# Mutations in a minibinder against a Steinernema C-type lectin domain-containing protein

The binder covered a surface of helix and adjoining loops, bearing both hydrophobic and charged side chains, on a C-type lectin domain-containing protein from Steinernema.

Target sequence: MPTKVDFIVADRTCKFSGSNLVSVTSYQDKNVLKEIVQSLHSLDDSVEHVWVGGYNFLEYGHWKWTDGTKFNVDVPQSPGFNCLSFDFKEETLLPTECFRNQAFVCARRGSNVTSTNAGSARYFQAILQF

Starting binder, 63 residues: MLRRQTMRSENYRVEAVEGTEAEVAAVLAEAEADPNAEILSRGEADGEYWALIYYDDDDDDDQ

All structures, and all gains or losses in binding, were computed rather than measured.

The binder laid a four-stranded sheet across target I8, R12 and K15 on the helix and Y55, F57, L58, K64, T66 and F99 in the loops. Each design was made from the best design so far.

## R to H at position 3, E to N at 18, E to I at 38, L to Q at 40

Binder E18 and E38 formed salt bridges with target K64 and R12, respectively. Binder L40 lay against target I8 and R12, while R3 only grazed a target loop.

Predicted binding was far weaker than that of the starting design, which was retained. No reliable pose emerged. Losing charge pairs while making a hydrophobic contact polar was a plausible cause.

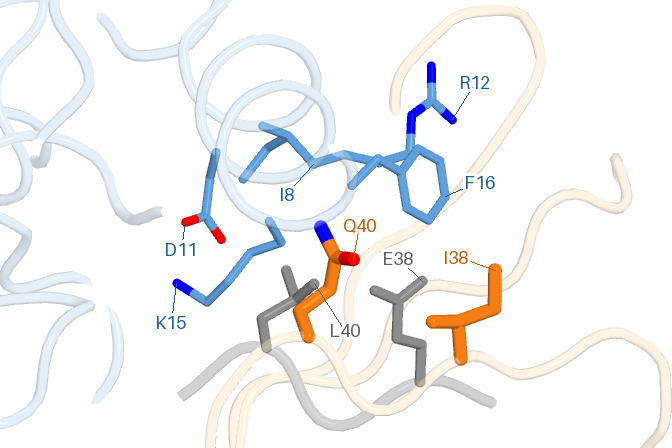
L to Q at position 40 and E to I at 38 near target I8, R12 and K15, with old side chains gray, new ones orange and target residues blue. Throughout, dashed lines are the polar contacts of just the one model drawn; some don't hold up in repeat predictions, and the text doesn't count them.

## M to V at position 7, L to E at 40, S to Y at 41

Binder M7 nestled among target I8, F57, C98 and F99. Binder L40 touched target I8 and R12, and S41 hydrogen-bonded to the backbone of target T66.

The computed effect on binding was strongly unfavorable, and the binder could not be placed with confidence. Valine may have lacked methionine's reach, glutamate may have suited I8 poorly, or tyrosine may have crowded T66.

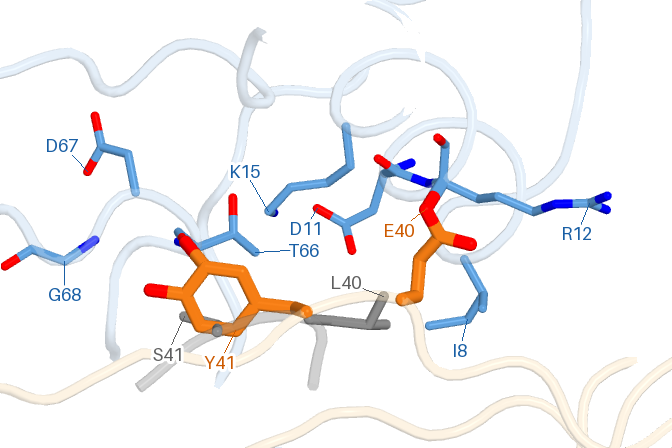
S to Y at position 41 and L to E at 40, with target I8, R12 and T66.

## Q to V at position 5, S to N at 41, W to F at 50

Binder Q5 brushed target F57 and L58, S41 bonded to target T66, and W50 rested on target Y55, K64 and G68.

Carrying these mutations, the binder was impaired in predicted binding relative to the start. Its N41 kept the T66 bond, but F50 reached only K64, and binder Y54 lost its hydrogen bond to target R12. Reduced packing may have contributed, although no mutation was isolated.

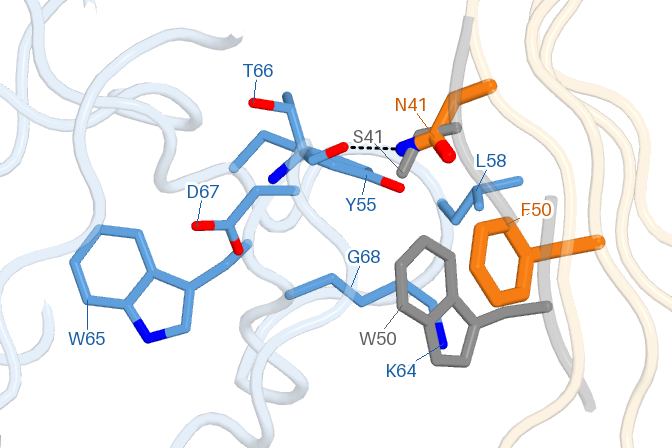
S to N at position 41 and W to F at 50, with target Y55, K64 and T66.

## M to Y at position 7, R to P at 8, V to Q at 17

Binder M7 occupied the target patch of I8, F57, C98 and F99. Binder R8 and V17 skimmed target F99 and L58, respectively.

The modelled grip on the target loosened, so the start remained the best design so far. Binder Y7 hydrogen-bonded to target N82 and the F57 backbone but packed only against F57. Polar bonds apparently did not repay the lost hydrophobic contact, and proline may also have disturbed the strand.

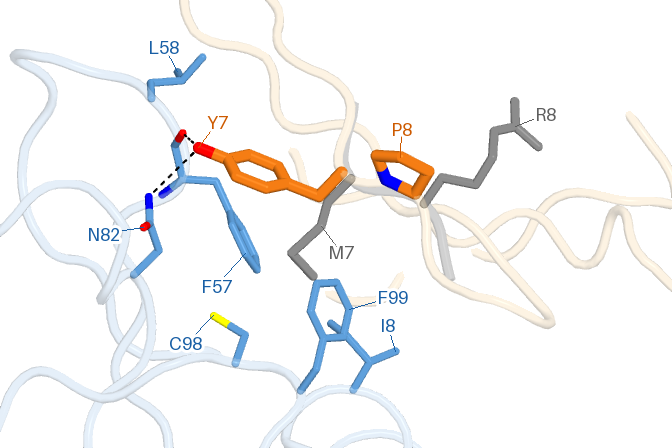
M to Y at position 7 and R to P at 8, with target F57, N82 and F99.

## D to N at position 34, S to N at 41, W to F at 50

Binder D34 sat in a loop without lasting target contact. Binder S41 engaged target T66, and W50 covered target Y55, K64 and G68.

This variant was predicted to bind more tightly than the start and became the best design so far. Binder N41 hydrogen-bonded to target Y55 and the W65 backbone, while F50 and E18 packed against target K64. These contacts may explain the gain, but the same mutations at 41 and 50 had fared worse in different company, for reasons the contacts left unclear.

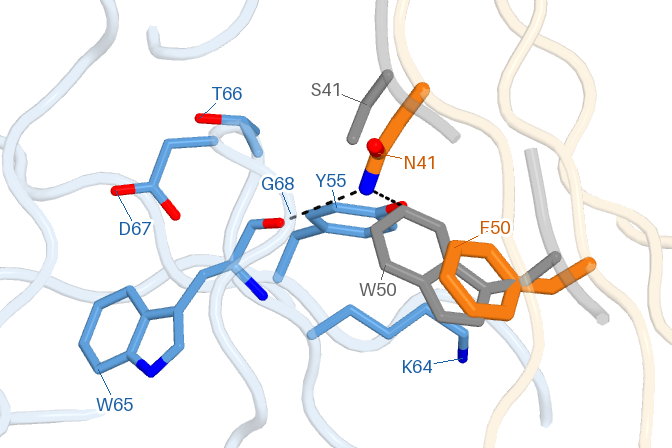
S to N at position 41 and W to F at 50, with target Y55, K64 and W65.

## V to L at position 14, E to Y at 18, E to R at 38

Binder V14 touched target I8, while binder E18 and E38 paired with target K64 and R12.

Predicted binding was far weaker than that of the best design so far, with no dependable pose. The mutations removed those salt bridges and put a positive charge where it would probably repel R12.

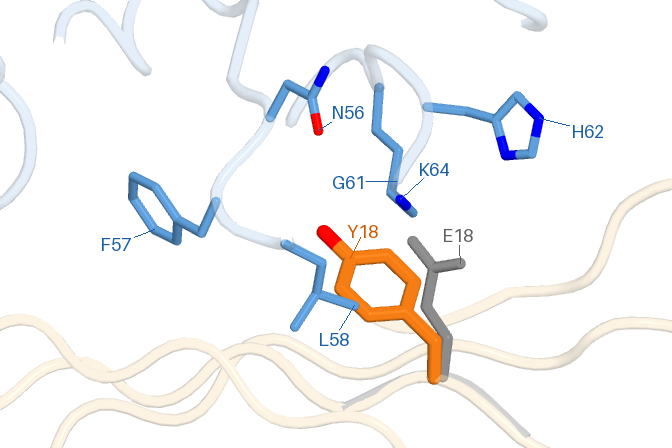
E to Y at position 18, overlaid on the earlier design's pose, with target L58, H62 and K64.

## A to G at position 16, N to A at 41, L to I at 52

Binder A16 and L52 both met target F57, with L52 also touching target Y55. Binder N41 bonded to target Y55 and W65.

The computed effect was strongly unfavorable, and the binding position was uncertain. Alanine could not supply asparagine's side-chain hydrogen bonds, and glycine probably weakened both the strand and its contact with F57.

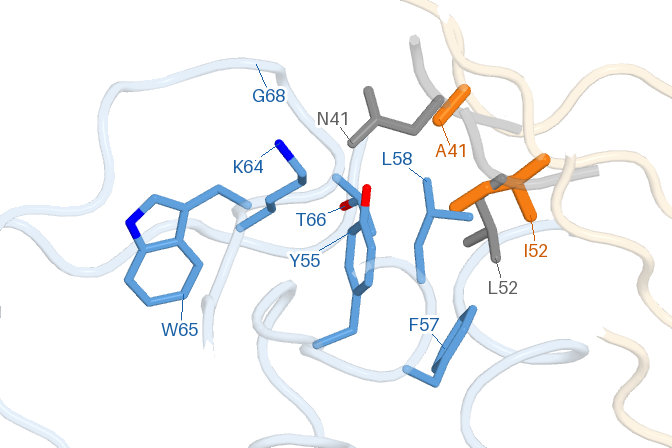
N to A at position 41 and L to I at 52, with target Y55, F57 and W65.

## M to I at position 7, Y to I at 12, V to F at 14, E to K at 38

Binder M7 lay against target F57 and F99, and Y12 and V14 against target I8. Binder Y12 also hydrogen-bonded to target D6, and E38 paired with target R12.

With these mutations, the binder was severely impaired in predicted binding and had no trustworthy pose. Charge reversal beside R12 and reshaped packing around I8 were both plausible causes.

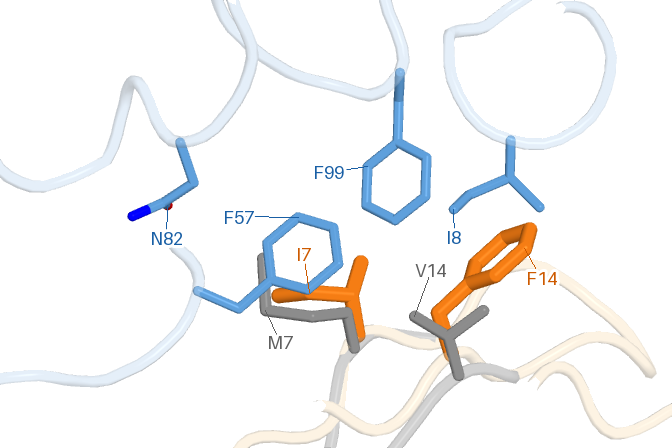
V to F at position 14 and M to I at 7, overlaid on the earlier design's pose, with target I8, F57 and F99.

## R to Y at position 4, E to R at 18, N to D at 41

Binder R4 grazed target L58, E18 formed a salt bridge with target K64, and N41 bonded to target Y55 and the W65 backbone.

The predicted grip loosened greatly, leaving no clear pose. Arginine may have repelled K64, and aspartate lacked the side-chain hydrogen-bond donor of asparagine.

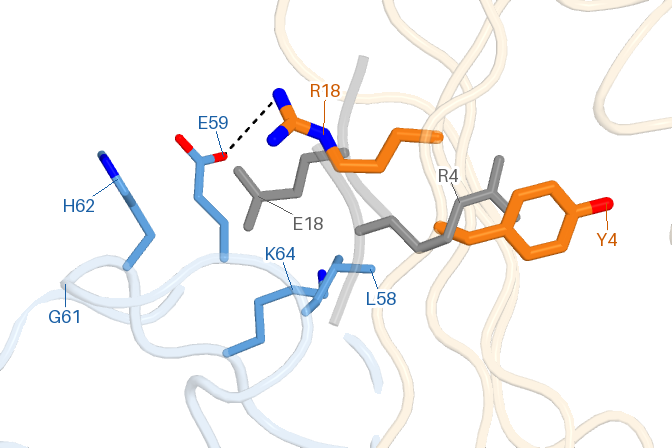
E to R at position 18 and R to Y at 4, with target L58, E59 and K64.

## Y to F at position 12, A to E at 16, L to A at 40, F to M at 50

Binder Y12 bonded to target D6, A16 touched target F57, L40 lay on target I8 and R12, and F50 met target K64.

This variant was expected to bind far less tightly than the best design so far, and its placement was unresolved. Possible costs included the missing tyrosine hydroxyl, a charge against F57 and thinner packing on the target helix.

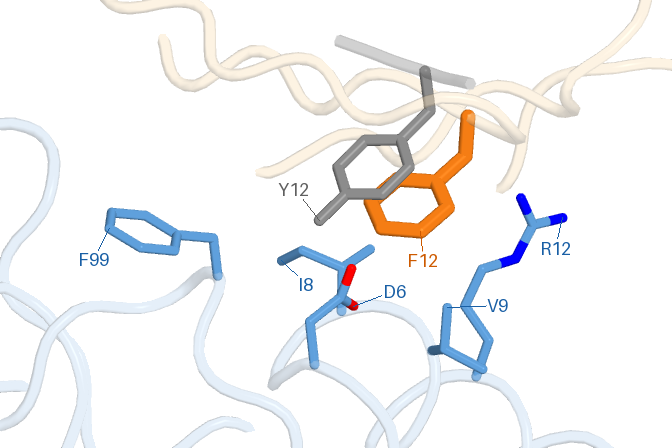
Y to F at position 12, with target D6, I8 and V9.

## E to L at position 18, I to V at 39, L to F at 40, N to F at 41

Binder E18 paired with target K64, L40 leaned on the target helix, and N41 bonded to target Y55 and W65. Binder I39 made no persistent contact.

Modelled binding was far weaker than that of the best design so far, without a reliable pose. Neighboring phenylalanines may have been too bulky, and the polar groups at 18 and 41 were gone.

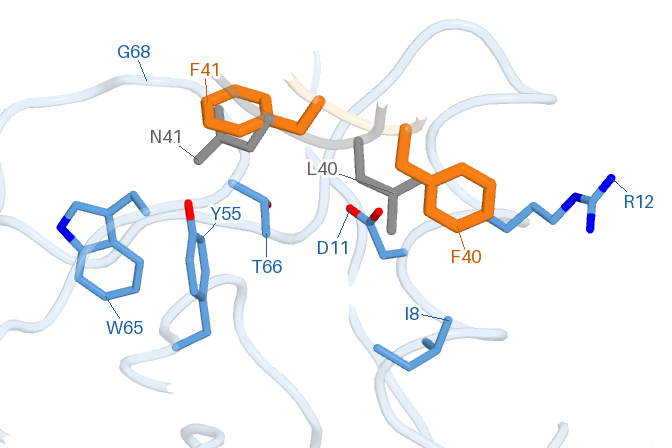
L to F at position 40 and N to F at 41, with target I8, R12, Y55 and T66.

## M to G at position 1, E to R at 30, D to A at 57

Binder M1 and D57 lay in loops and E30 in the helix, none in steady contact with the target.

The computed effect on binding was favorable, and these mutations were carried forward. The new residues also stayed off the interface, but binder E18 and E48 gained hydrogen bonds to target H62. An indirect effect, perhaps from reduced negative charge, was possible; local contacts offered no explanation.

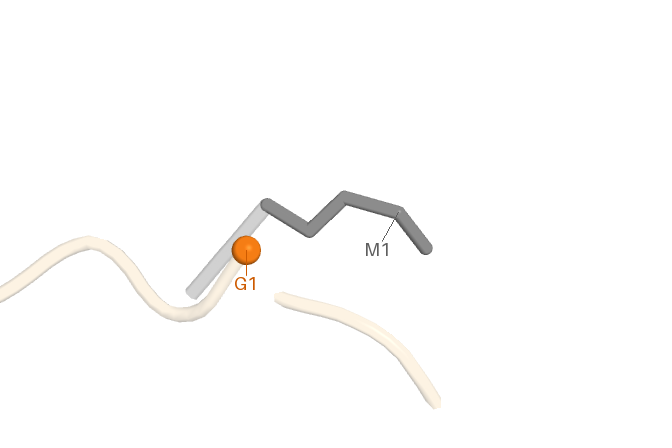
M to G at position 1, with no target residue near enough to be drawn.

## R to I at position 8, N to P at 41, Y to M at 54

Binder R8 skimmed target F99, and N41 bonded to target Y55 and W65. Binder Y54 lay against target I8 and R12, hydrogen-bonding to the latter.

Carrying these mutations, the binder was greatly impaired in predicted binding and could not be positioned reliably. Proline may have distorted the third strand, while methionine gave up tyrosine's ring and hydroxyl.

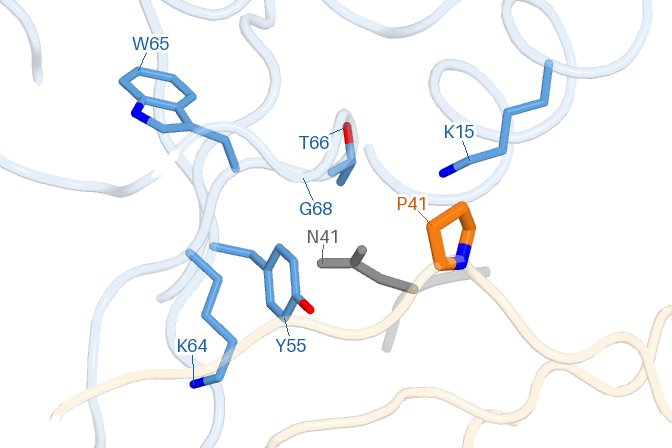
N to P at position 41, overlaid on the earlier design's pose, with target Y55, W65 and T66.

## Q to V at position 5, E to P at 10, E to V at 15

Binder Q5 lightly touched target F57 and L58. Binder E10, in a loop, and E15, in the second strand, had no lasting target contacts.

The modelled grip loosened sharply. Binder V5 remained peripheral and P10 and V15 stayed off the target, but hydrogen bonds from binder R3 to target E59 and from binder E18 to target H62 disappeared. The cause was probably indirect, perhaps an altered turn between the first two strands.

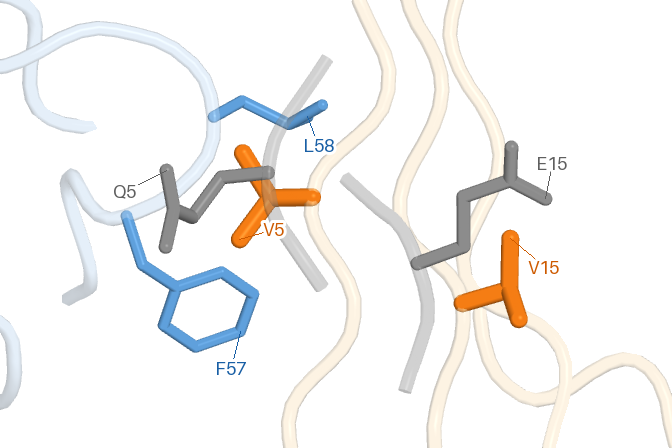
Q to V at position 5 and E to V at 15, with target F57 and L58.

## Q to V at position 5, V to A at 14, E to D at 38, A to E at 45

Binder Q5 brushed target F57 and L58, V14 touched target I8, and E38 paired with target R12. Binder A45, in the third strand, had no stable contact.

This variant was predicted to bind more tightly and became the best design so far. Binder D38 kept the R12 salt bridge and added contact with target F16, while E45 paired with target K64. Binder A14 still touched I8, now joined by L52, and V5 stayed marginal. Together these gains may have outweighed the cost at binder E18, which left target L58 and approached the like-charged target E59.

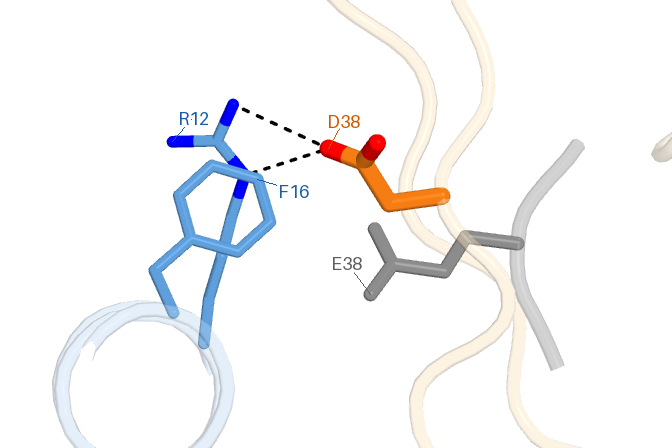
E to D at position 38, with target R12 and F16.

## V to L at position 5, L to Q at 40, F to R at 50

Binder V5 grazed target F57 and L58, L40 rested on target R12, and F50 covered target L58 and K64.

Predicted binding was far weaker than that of the best design so far, and no convincing pose was found. Glutamine probably packed less well than leucine, and arginine may have been repelled by K64.

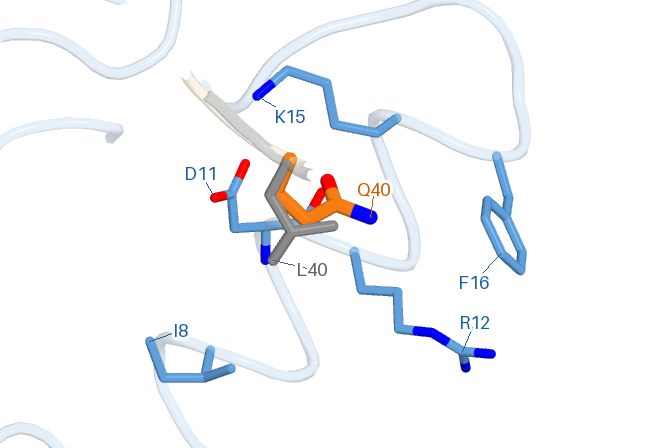
L to Q at position 40, overlaid on the earlier design's pose, with target I8, R12 and K15.

## R to Y at position 8, A to L at 16, N to H at 41

Binder R8 skimmed target F99, and A16 touched target F57 and L58. Binder N41 by now hydrogen-bonded to target D11 and K15.

The computed effect on binding was unfavorable. Binder Y8 stayed peripheral, L16 added contact with target Y55, and H41 bonded to target Y55 and the W65 backbone. Losing the bonds to the helix may have outweighed the extra packing, although the contacts did not settle this.

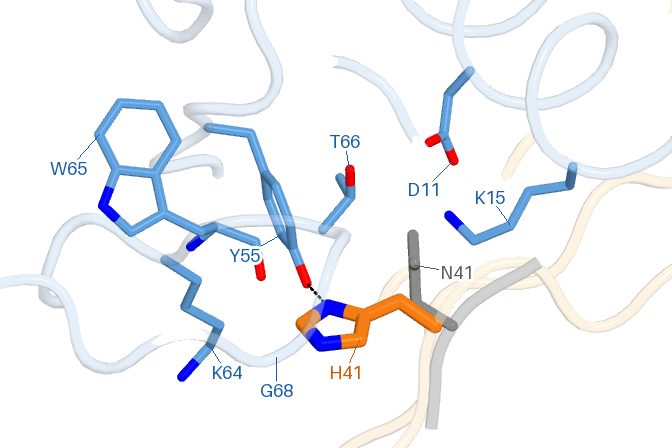
N to H at position 41, with target D11, K15, Y55 and W65.

## Y to F at position 12, A to G at 14, V to I at 17, E to G at 18

Binder Y12 bonded to target D6 and, like A14, touched target I8. Binder V17 brushed target L58, and E18 lay near target E59.

With these mutations, the binder was severely impaired in predicted binding, and its pose was uncertain. Phenylalanine lacked the hydroxyl for bonding to D6, and the glycines may have destabilized the second strand.

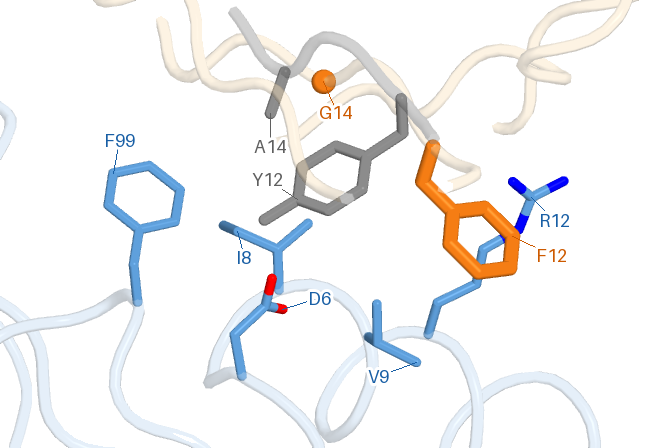
Y to F at position 12 and A to G at 14, with target D6, I8 and V9.

## The best design and what the predictions favored

Best design overall: GLRRVTMRSENYRAEAVEGTEAEVAAVLARAEANPNADILNRGEEDGEYFALIYYDADDDDDQ

Its interface was modelled with confidence, and its predicted binding was far better than at the start. It carried M to G at position 1, Q to V at 5, V to A at 14, E to R at 30, D to N at 34, E to D at 38, S to N at 41, A to E at 45, W to F at 50 and D to A at 57.

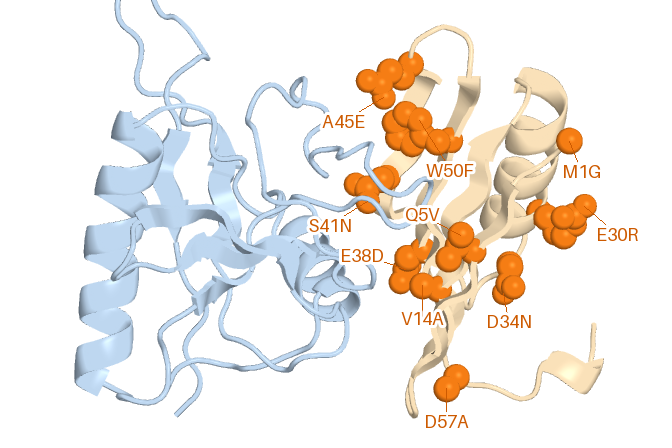
The final complex, with the target pale blue, the binder pale orange and side chains that differ from the start as orange spheres.

Because mutations came in groups, preferences at single positions remained inferences. The predictions favored a hydrophobic face over target I8, F57, L58 and F99, built from flexible methionine at binder position 7, small side chains at 14 and 16, an aromatic ring at 50 and leucine at 52. Binder L40 and Y54 covered target R12.

Around that face, they favored tyrosine at binder position 12 for target D6, an acid at 38 for target R12, and an acid at 18 or 45 within reach of target K64. Position 41 suited a compact, neutral hydrogen-bonding residue such as asparagine.

The predictions argued against positive charges facing target R12 or K64, polar replacements for binder L40, rings at binder positions 7 or 41, and new glycines or prolines in the binder's strands.